# Improving a Nanobody Against a PRC-Barrel Protein

The target is a PRC-barrel domain-containing protein from Eubacteriales, and the binder is a nanobody. Both chains are numbered sequentially from their first residue shown.

Target sequence: MTRFSRLRQKEVVNIMDGARLGVVCDLVIDESCGKICAIVVPGQLRFSVFFKGERDTVIPWQNIRKIGEDVVLVEADIGGIPNYRD

Starting binder sequence: QVQLVESGGGLVQAGGSLRLSCAASGSIENILLMGWYRQAPGKQRELVAAIIGGDDLIYADSVKGRFTLSRDNAKNTVYLQMNSLKPEDTAVYYCNVATIRQYWGQGTQVTVSS

Predicted complex (target, then binder):
């Protein structure tokens, strides 16, 4: 079991290329059943002026491969972009 | 600046063993992931084995029980002991170290003949 305060201290790393995506900042919860549906990683504010957003990256819970002591390992198709679920 | 130096690849018969090493030549702080990927001709690069965070190990299903990843923290070096090698393990093996940036080695060829 893990408190959200501990989860928010973990770095998110994409297993597909080893890229650091950021730190968990929020959760997406299905209110109807209390199920956690996704973790949220902050966007990159440095590039918002052009066309890369500082929009948060939402990573579906099913894309989490492993939650380690200080790293959350995820499977993302393109660094920071959610996969093609829709 | 960090450079990754890979060694230990080569040609080996099926059932044989190889030990890959990857040494970081530079100062690396806050390692998030350190391990090995491989890429066979015509296939996408895939994770083989890695240490995530301080000591959590992950292995691809295809290598569990045959490959063992270990680390020498004093030298910033990881080792991949590959036993019971099969022709399908033939690939270029790449060392990867992820921090806020990521670093890749140039790759070392592993060829397993039948």
């Amino acid at each position: 079991m893990t408190r959200f305060s501990r989860l928010r201290q973990k770095e998110v790393v994409n297993i597909m290329d080893g890229a650091r995506l950021g730190v968990v900042c929020d959760l997406v919860i299905d209110e109807s059943c209390g199920k956690i549906c996704a973790i949220v990683v902050p966007g990159q504010l440095r590039f918002s002026v052009f066309f890369k957003g500082e929009r948060d990256t939402v990573i579906p819970w099913q894309n989490i491969r492993k939650i380690g002591e200080d790293v959350v390992l995820v499977e993302a198709d393109i660094g920071g972009i959610p996969n093609y679920r829709d | 600046q960090v450079q990754l130096v890979e060694s230990g690849g080569g040609l080996v018969q099926a059932g044989g063993s190889l030990r890959l090493s990857c040494a970081a030549s530079g100062s690396i702080e806050n390692i998030l992931l350190m391990g090995w990927y491989r890429q066979a001709p015509g296939k996408q690069r895939e994770l083989v084995a890695a240490i995530i965070g301080g000591d959590d190990l992950i292995y691809a299903d295809s290598v569990k029980g045959r490959f063992t990843l270990s680390r020498d923290n004093a030298k910033n070096t990881v080792y991949l002991q590959m036993n019971s090698l099969k022709p399908e393990d033939t690939a270029v093996y790449y060392c990867n170290v992820a921090t806020i940036r990521q670093y890749w080695g140039q790759g070392t060829q592993v060829t397993v003949s039948s």

The structures and the effects on binding described here are computed by a structure prediction model, not measured, and real binding may differ.

## Trial 1: Leu32→Lys

Leu32 lies in CDR1 of the binder, where it packs against the target's Glu11, Val13, Arg20 and Val71. The change puts a charged side chain in its place.

Binding to the target is what is examined for the Leu32→Lys variant, and the predicted result is a loss relative to the running best. The starting design is kept. The model finds no dependable placement for Lys32. A likely reason is that a positive charge fits poorly beside Val13, Val71 and the like-charged Arg20.

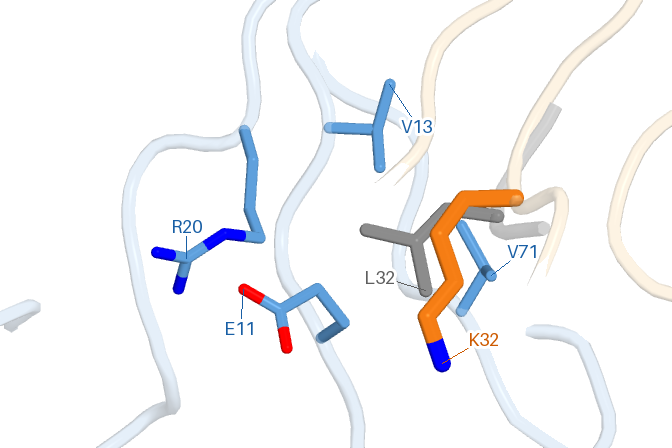
Close-up of Leu32→Lys with target residues Glu11, Val13, Arg20 and Val71; the old side chain is gray, the new one orange and the target's residues blue. In every panel, a dashed line is a polar contact in that particular model; the text counts only contacts that most of the models share.

## Trial 2: Gly54→Phe and Asp56→Phe

Both residues are in CDR2. Gly54 only grazes the target's Asp70, while Asp56 packs on Lys66 and its side chain hydrogen-bonds to the backbone of Glu69.

The variant with both changes is probably a worse binder than the running best, so neither is carried forward. Neither new Phe is placed with confidence. Phe56 cannot replace the hydrogen bond that Asp56 makes, which may account for part of the loss, though the two changes are not separated.

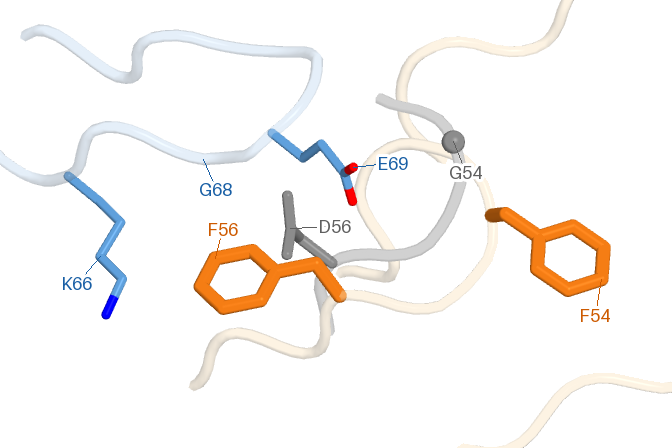
Close-up of Gly54→Phe and Asp56→Phe with target residues Lys66, Gly68 and Glu69.

## Trial 3: Gly53→Ser, Gly54→Leu and Ile58→Glu

All three changes fall in CDR2. Gly53 and Gly54 lie at the edge of the contact, near the target's Asp70, with Gly53 also close to Val71. Ile58 packs on Arg65 and Leu73.

In silico, this set should not alter affinity for the target appreciably, and the starting design stays in place. The new side chains have no reliable placement. Glu58 gives up a hydrophobic side chain but brings a charge opposite to that of Arg65, which may offset the cost.

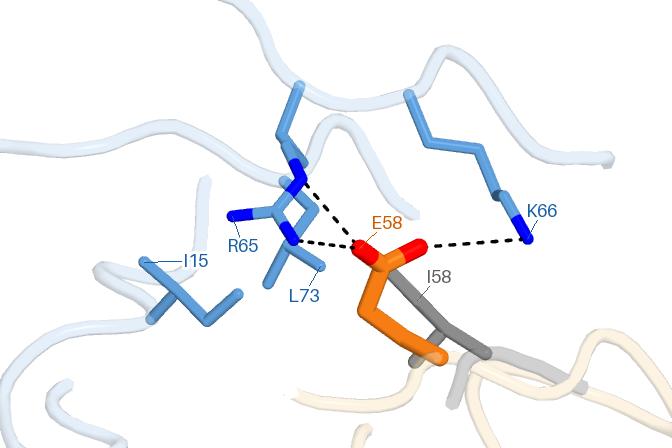
Close-up of Ile58→Glu with target residues Ile15, Arg65, Lys66 and Leu73.

## Trial 4: Ile52→Phe and Asp56→Glu

Ile52, in CDR2, packs on the target's Lys66, Val71 and Leu73. Asp56 packs on Lys66 and hydrogen-bonds through its side chain to the backbone of Glu69.

Carrying both changes, the binder is predicted to be, in relation to the running best, greatly improved in binding. Both are kept. Phe52 packs on the same residues as Ile52 did, and Glu56 keeps the hydrogen bond to Glu69 while packing on Gly68 instead of Lys66. The larger, aromatic Phe probably covers this patch more fully, but the trial does not divide the credit.

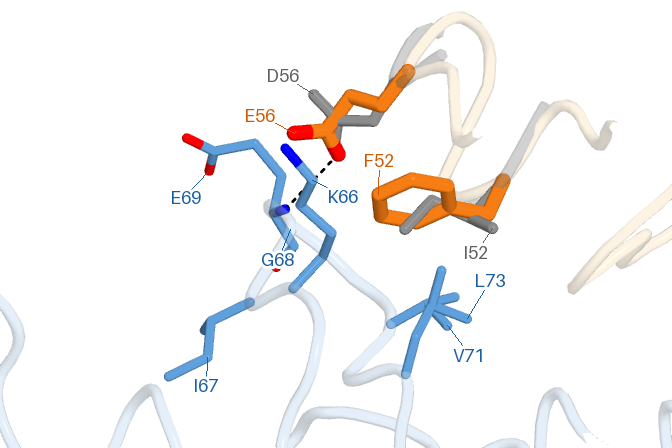
Close-up of Ile52→Phe and Asp56→Glu with target residues Lys66, Ile67, Gly68, Glu69, Val71 and Leu73.

## Trial 5: Phe52→Lys, Tyr59→Phe and Gln102→Leu

Phe52 packs on the target's Lys66, Val71 and Leu73, and Tyr59 lies at the margin near Arg65. In CDR3, Gln102 packs on Gly18 and Ala19, and its side chain hydrogen-bonds to the backbone of Asp17 and Gly18.

If the binder is given these three changes, it will likely bind the target much worse. None is kept, and the model settles on no clear pose. Lys52 would bring a positive charge up to Lys66, and Leu102 cannot hydrogen-bond through its side chain; either could contribute.

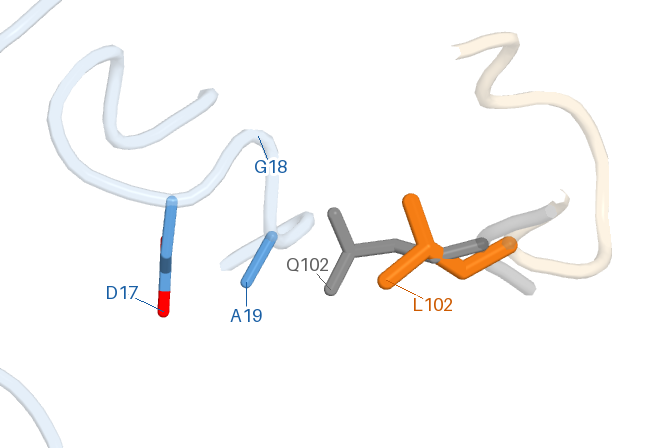
Close-up of Gln102→Leu, the variant laid onto the earlier design's pose, with target residues Asp17, Gly18 and Ala19.

## Trial 6: Glu56→Asp, Ile58→Tyr and Thr99→Ser

Glu56 packs on the target's Gly68 and hydrogen-bonds to the backbone of Glu69. Ile58 packs on Arg65, Lys66 and Leu73, and Thr99, in CDR3, lies near Arg20.

Binding to the target is what is examined for this triple variant, and the predicted result is parity with the running best, which stays unchanged. Asp56 keeps both contacts of Glu56, Tyr58 keeps only the packing on Leu73, and Ser99 sits much as Thr99 did. At position 56 the shared acidic group probably matters more than its reach.

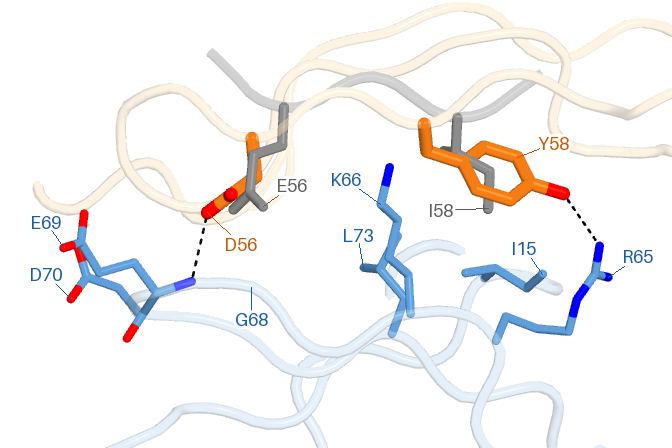
Close-up of Glu56→Asp and Ile58→Tyr with target residues Ile15, Arg65, Lys66, Gly68, Glu69, Asp70 and Leu73.

## Trial 7: Phe52→Leu

This single change tests the CDR2 residue that packs on the target's Lys66, Val71 and Leu73. Leu is also hydrophobic, but smaller and not aromatic.

The Phe52→Leu variant is probably a worse binder than the running best, and Phe52 stays. Leu52 still packs on Lys66 and Leu73 but no longer on Val71. The likely reason is its smaller size, which leaves part of the patch uncovered.

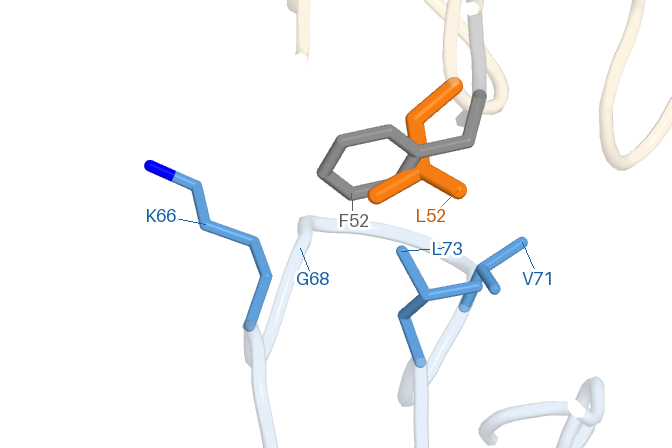
Close-up of Phe52→Leu with target residues Lys66, Gly68, Val71 and Leu73.

## Trial 8: Gly53→Val, Leu57→Val and Tyr59→Phe

These CDR2 residues all touch the target lightly: Gly53 near Val71, Leu57 near Lys66 and Tyr59 near Arg65.

In silico, the set should lower affinity for the target, and it is set aside. The whole pose shifts. Val53 lies near Lys66, Val57 and Phe59 have no steady contact, and the binder's Leu32 loses its packing on Glu11 and Arg20. The bulkier Val53 may push the loop out of place, but the trial cannot single it out.

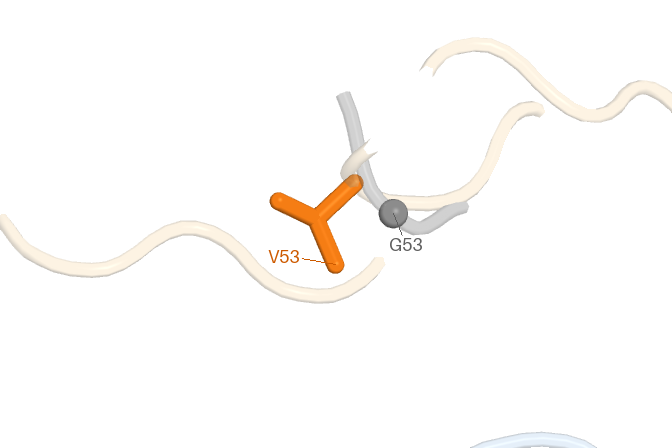
Close-up of Gly53→Val, the old binder laid onto the new pose, with no target residue close enough to be drawn.

## Trial 9: Leu32→Val, Phe52→Tyr and Gly53→Leu

Leu32 packs on the target's Glu11, Val13, Arg20 and Val71, and Phe52 on Lys66, Val71 and Leu73. Gly53 sits lightly by Val71.

Carrying these changes, the binder is predicted to be, in relation to the running best, severely impaired in binding. The running best is retained. No trustworthy pose emerges for the new residues. Val32 is smaller than Leu32, and Tyr52 adds a polar hydroxyl to a largely hydrophobic contact; both may cost something, in shares that remain unknown.

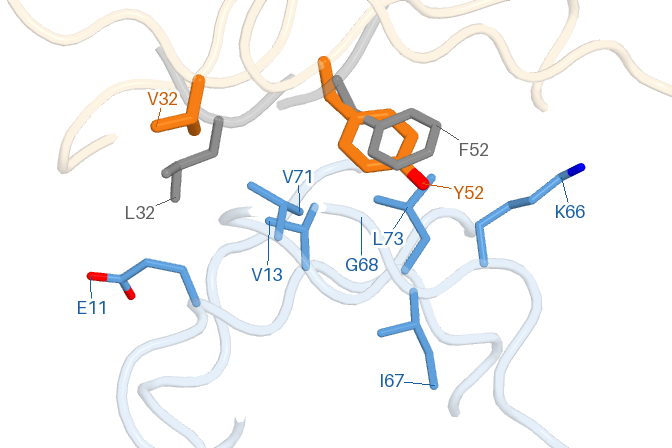
Close-up of Leu32→Val and Phe52→Tyr, the variant laid onto the earlier design's pose, with target residues Glu11, Val13, Lys66, Ile67, Gly68, Val71 and Leu73.

## Trial 10: Phe52→Tyr and Asn96→Arg

Phe52 again gives way to Tyr, this time alongside a change in CDR3, where Asn96 lies close to the target's Gly18 without packing firmly.

If the binder is given this pair, it will likely bind the target much worse, and neither change is adopted. The placement of both new residues is uncertain. Arg96 is far bulkier than Asn96 and may crowd the contact near Gly18, but its effect cannot be told from that of Tyr52.

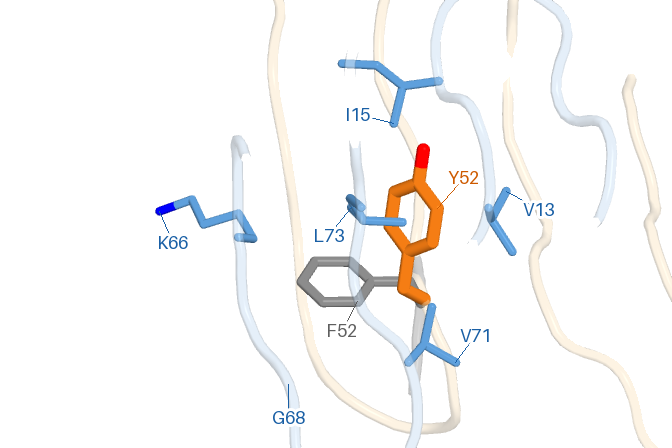
Close-up of Phe52→Tyr, the variant laid onto the earlier design's pose, with target residues Val13, Ile15, Lys66, Gly68, Val71 and Leu73.

## Trial 11: Gly53→Val and Gln102→Lys

Gly53 lies lightly against the target's Val71. Gln102 packs on Gly18 and Ala19 and hydrogen-bonds through its side chain to the backbone of Asp17 and Gly18.

Binding to the target is what is examined for this double variant, and the predicted result is a large loss relative to the running best, which is retained. Neither new side chain is confidently placed. Lys102 could in principle be drawn to the acidic Asp17, so the contacts do not explain the size of the loss.

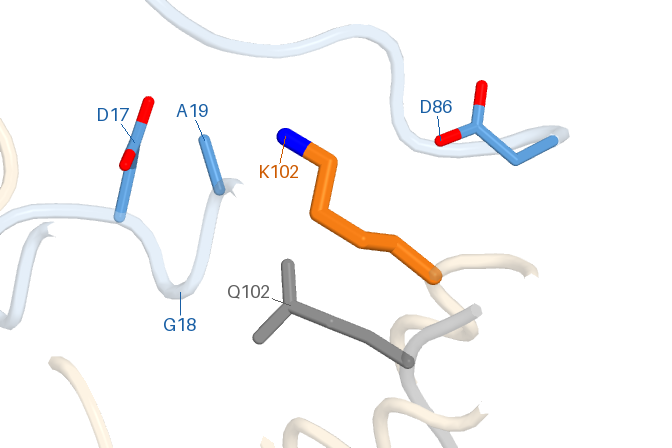
Close-up of Gln102→Lys with target residues Asp17, Gly18, Ala19 and Asp86.

## Trial 12: Phe52→Gly, Glu56→Thr and Asn96→Ser

Phe52 packs on the target's Lys66, Val71 and Leu73. Glu56 packs on Gly68 and hydrogen-bonds to the backbone of Glu69, and Asn96 rests near Gly18.

The triple variant is probably a worse binder than the running best, and none of it is kept. Gly52 and Ser96 have no steady contact, while Thr56 turns to Lys66 and Leu73. With no side chain, Gly52 leaves the hydrophobic patch open, a likely though not isolated cause.

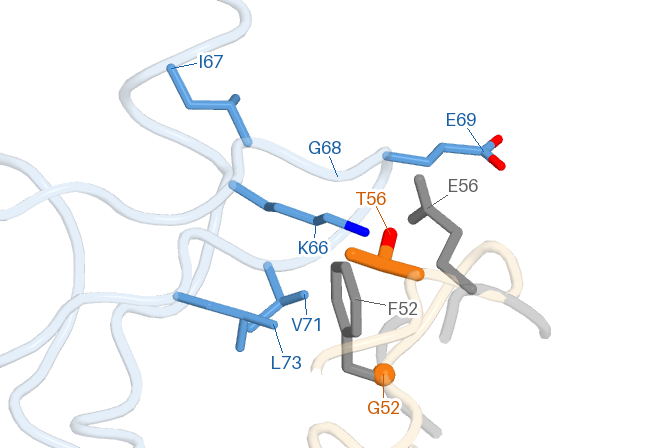
Close-up of Phe52→Gly and Glu56→Thr with target residues Lys66, Ile67, Gly68, Glu69, Val71 and Leu73.

## Trial 13: Ala98→Thr

Ala98 sits in CDR3, close to the target's Gly18 but making little of it. This single change adds a hydroxyl and some bulk.

In silico, Ala98→Thr should raise affinity for the target, and it joins the running best. The side chain of Thr98 hydrogen-bonds to the backbone of Gly18 and packs on Arg20. This new polar contact probably underlies the gain, which comes even though Glu56 loses its firm contacts with Gly68 and Glu69 in the model.

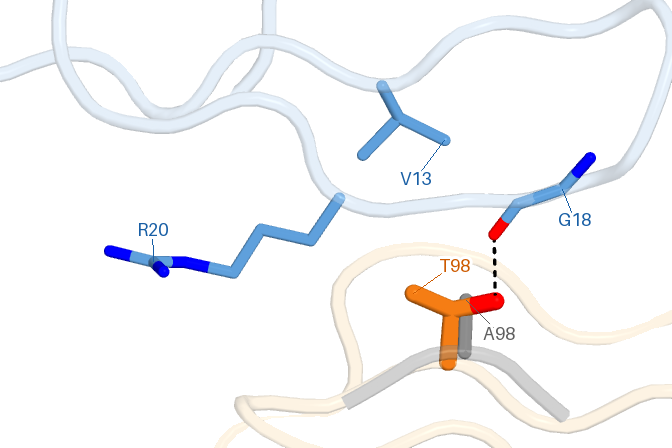
Close-up of Ala98→Thr with target residues Val13, Gly18 and Arg20.

## Trial 14: Leu32→Met, Glu56→Ile and Ile100→Thr

Leu32 packs on the target's Glu11, Val13, Arg20 and Val71. Glu56 now lies only loosely by Gly68, and Ile100, in CDR3, is near Arg20.

Carrying these changes, the binder is predicted to be, in relation to the running best, unchanged in binding, so the running best stands. Met32 keeps its packing except on Val71, Ile56 packs on Lys66 and Leu73, and Thr100 sits as Ile100 did. Met is hydrophobic like Leu, which probably helps position 32 tolerate it.

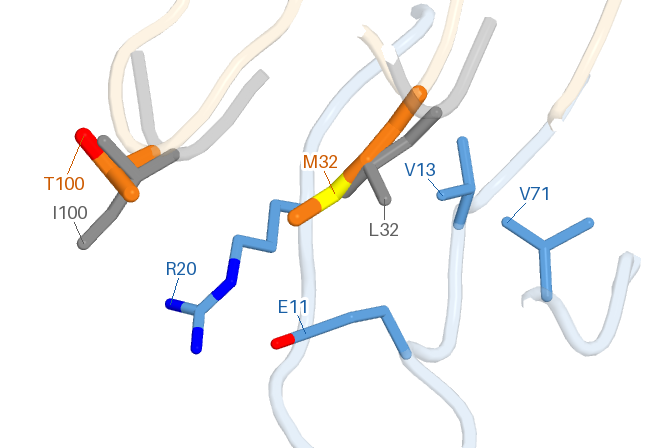
Close-up of Leu32→Met and Ile100→Thr with target residues Glu11, Val13, Arg20 and Val71.

## Trial 15: Asn30→Arg, Met34→Trp and Gln102→Asn

Asn30 and Met34, both in CDR1, have no steady contact with the target. Gln102 hydrogen-bonds through its side chain to the backbone of Asp17 and Gly18.

If the binder is given these three changes, it will likely bind the target better, and all are carried forward. Arg30 forms a salt bridge with Glu11, Trp34 still touches nothing on the target, and Asn102 keeps the hydrogen bond to Asp17 and packs on Gly18. The new pairing of opposite charges is a plausible source of the gain, but the trial does not isolate it.

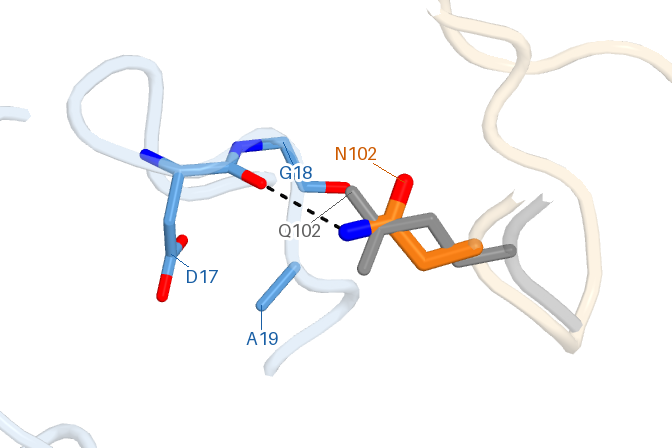
Close-up of Gln102→Asn with target residues Asp17, Gly18 and Ala19.

## Trial 16: Glu56→Asp, Thr98→Ala and Ile100→Glu

Glu56 again packs on the target's Gly68 and hydrogen-bonds to the backbone of Glu69. Thr98 packs on Val13 and hydrogen-bonds to the backbone of Gly18, and Ile100 is near Arg20.

Binding to the target is what is examined for this variant, and the predicted result is a loss relative to the running best, which is left as it was. Asp56 keeps its predecessor's contacts and Glu100 gains a salt bridge with Arg20, but Ala98 cannot make the hydrogen bond of Thr98. That missing bond may explain the loss.

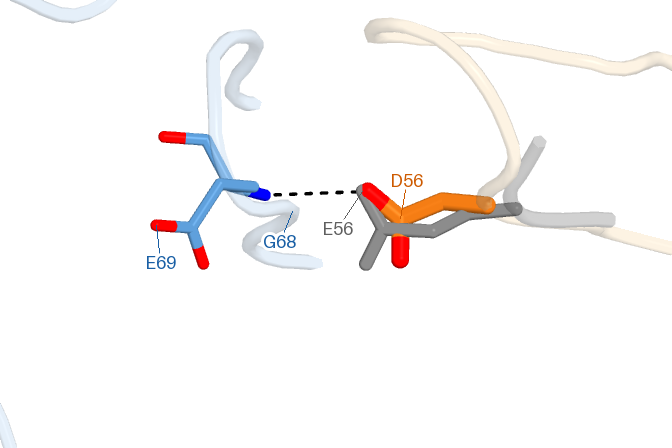
Close-up of Glu56→Asp with target residues Gly68 and Glu69.

## Trial 17: Phe52→Val

This single change returns to the CDR2 residue packed on the target's Lys66, Val71 and Leu73, replacing it with a small, branched hydrophobic one.

The Phe52→Val variant is probably a worse binder than the running best, so Phe52 remains. Val52 still packs on Val71 and Leu73 but not on Lys66. As a smaller side chain, it probably covers less of the patch.

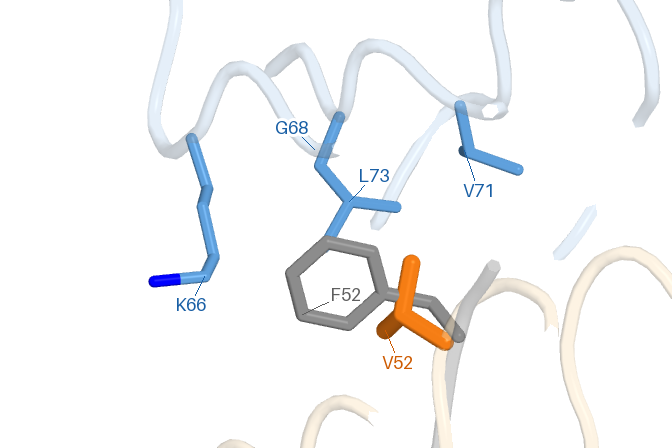
Close-up of Phe52→Val with target residues Lys66, Gly68, Val71 and Leu73.

## Trial 18: Arg30→Gly, Ile58→Arg and Ile100→Pro

Arg30 forms a salt bridge with the target's Glu11 and packs on it. Ile58 packs on Lys66 and Leu73, and Ile100 lies near Arg20.

In silico, the set should greatly lower affinity for the target, and it is not kept. Gly30 touches nothing, Arg58 sits close to the like-charged Arg65, and Pro100 remains near Arg20. Losing one favorable charge pair while creating a repulsive one is a reasonable explanation, though the shares are unknown.

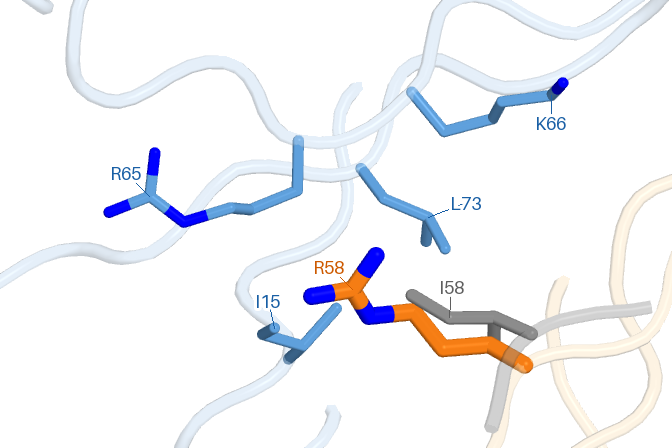
Close-up of Ile58→Arg with target residues Ile15, Arg65, Lys66 and Leu73.

## The Best Design

The overall best is the design reached in Trial 15. It differs from the start by Asn30→Arg, Met34→Trp, Ile52→Phe, Asp56→Glu, Ala98→Thr and Gln102→Asn, and is predicted to bind far better, with moderate confidence in its interface.

Final binder sequence: QVQLVESGGGLVQAGGSLRLSCAASGSIERILLWGWYRQAPGKQRELVAAIFGGDELIYADSVKGRFTLSRDNAKNTVYLQMNSLKPEDTAVYYCNVTTIRNYWGQGTQVTVSS

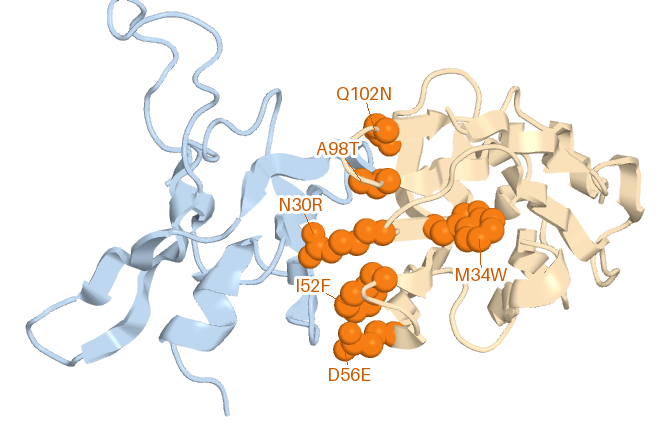
The whole final complex, with the target pale blue, the binder pale orange and the side chains that differ from the start shown as orange spheres.

## What This Target Wants from a Binder

The predictions favor a large, aromatic and nonpolar side chain at binder position 52, over the target's Lys66, Val71 and Leu73. Leu and Val are each worse there on their own, and Lys, Tyr and Gly appear only in losing combinations. Position 32 favors a hydrophobic residue of good length: Lys alone is worse, Val appears in a large loss, and Met is tolerated in company.

In CDR3, position 98 favors Thr, whose hydrogen bond to Gly18 accompanies a gain from a single change. Position 102 seems to want a compact polar side chain such as Asn or Gln, since Leu and Lys both occur in large losses. At position 30, Arg suits the acidic Glu11, although its value is never isolated. At position 56, Asp and Glu make similar contacts, yet an acid may not be essential, because Ile is part of a neutral set.

Above all, the predictions advise against adding positive charge near Arg20, Arg65 and Lys66. They also counsel caution with bulk at Gly53, where Val and Leu occur only in losing sets. Position 58 is more forgiving, accepting Glu or Tyr in neutral combinations, but Arg there is part of a large loss.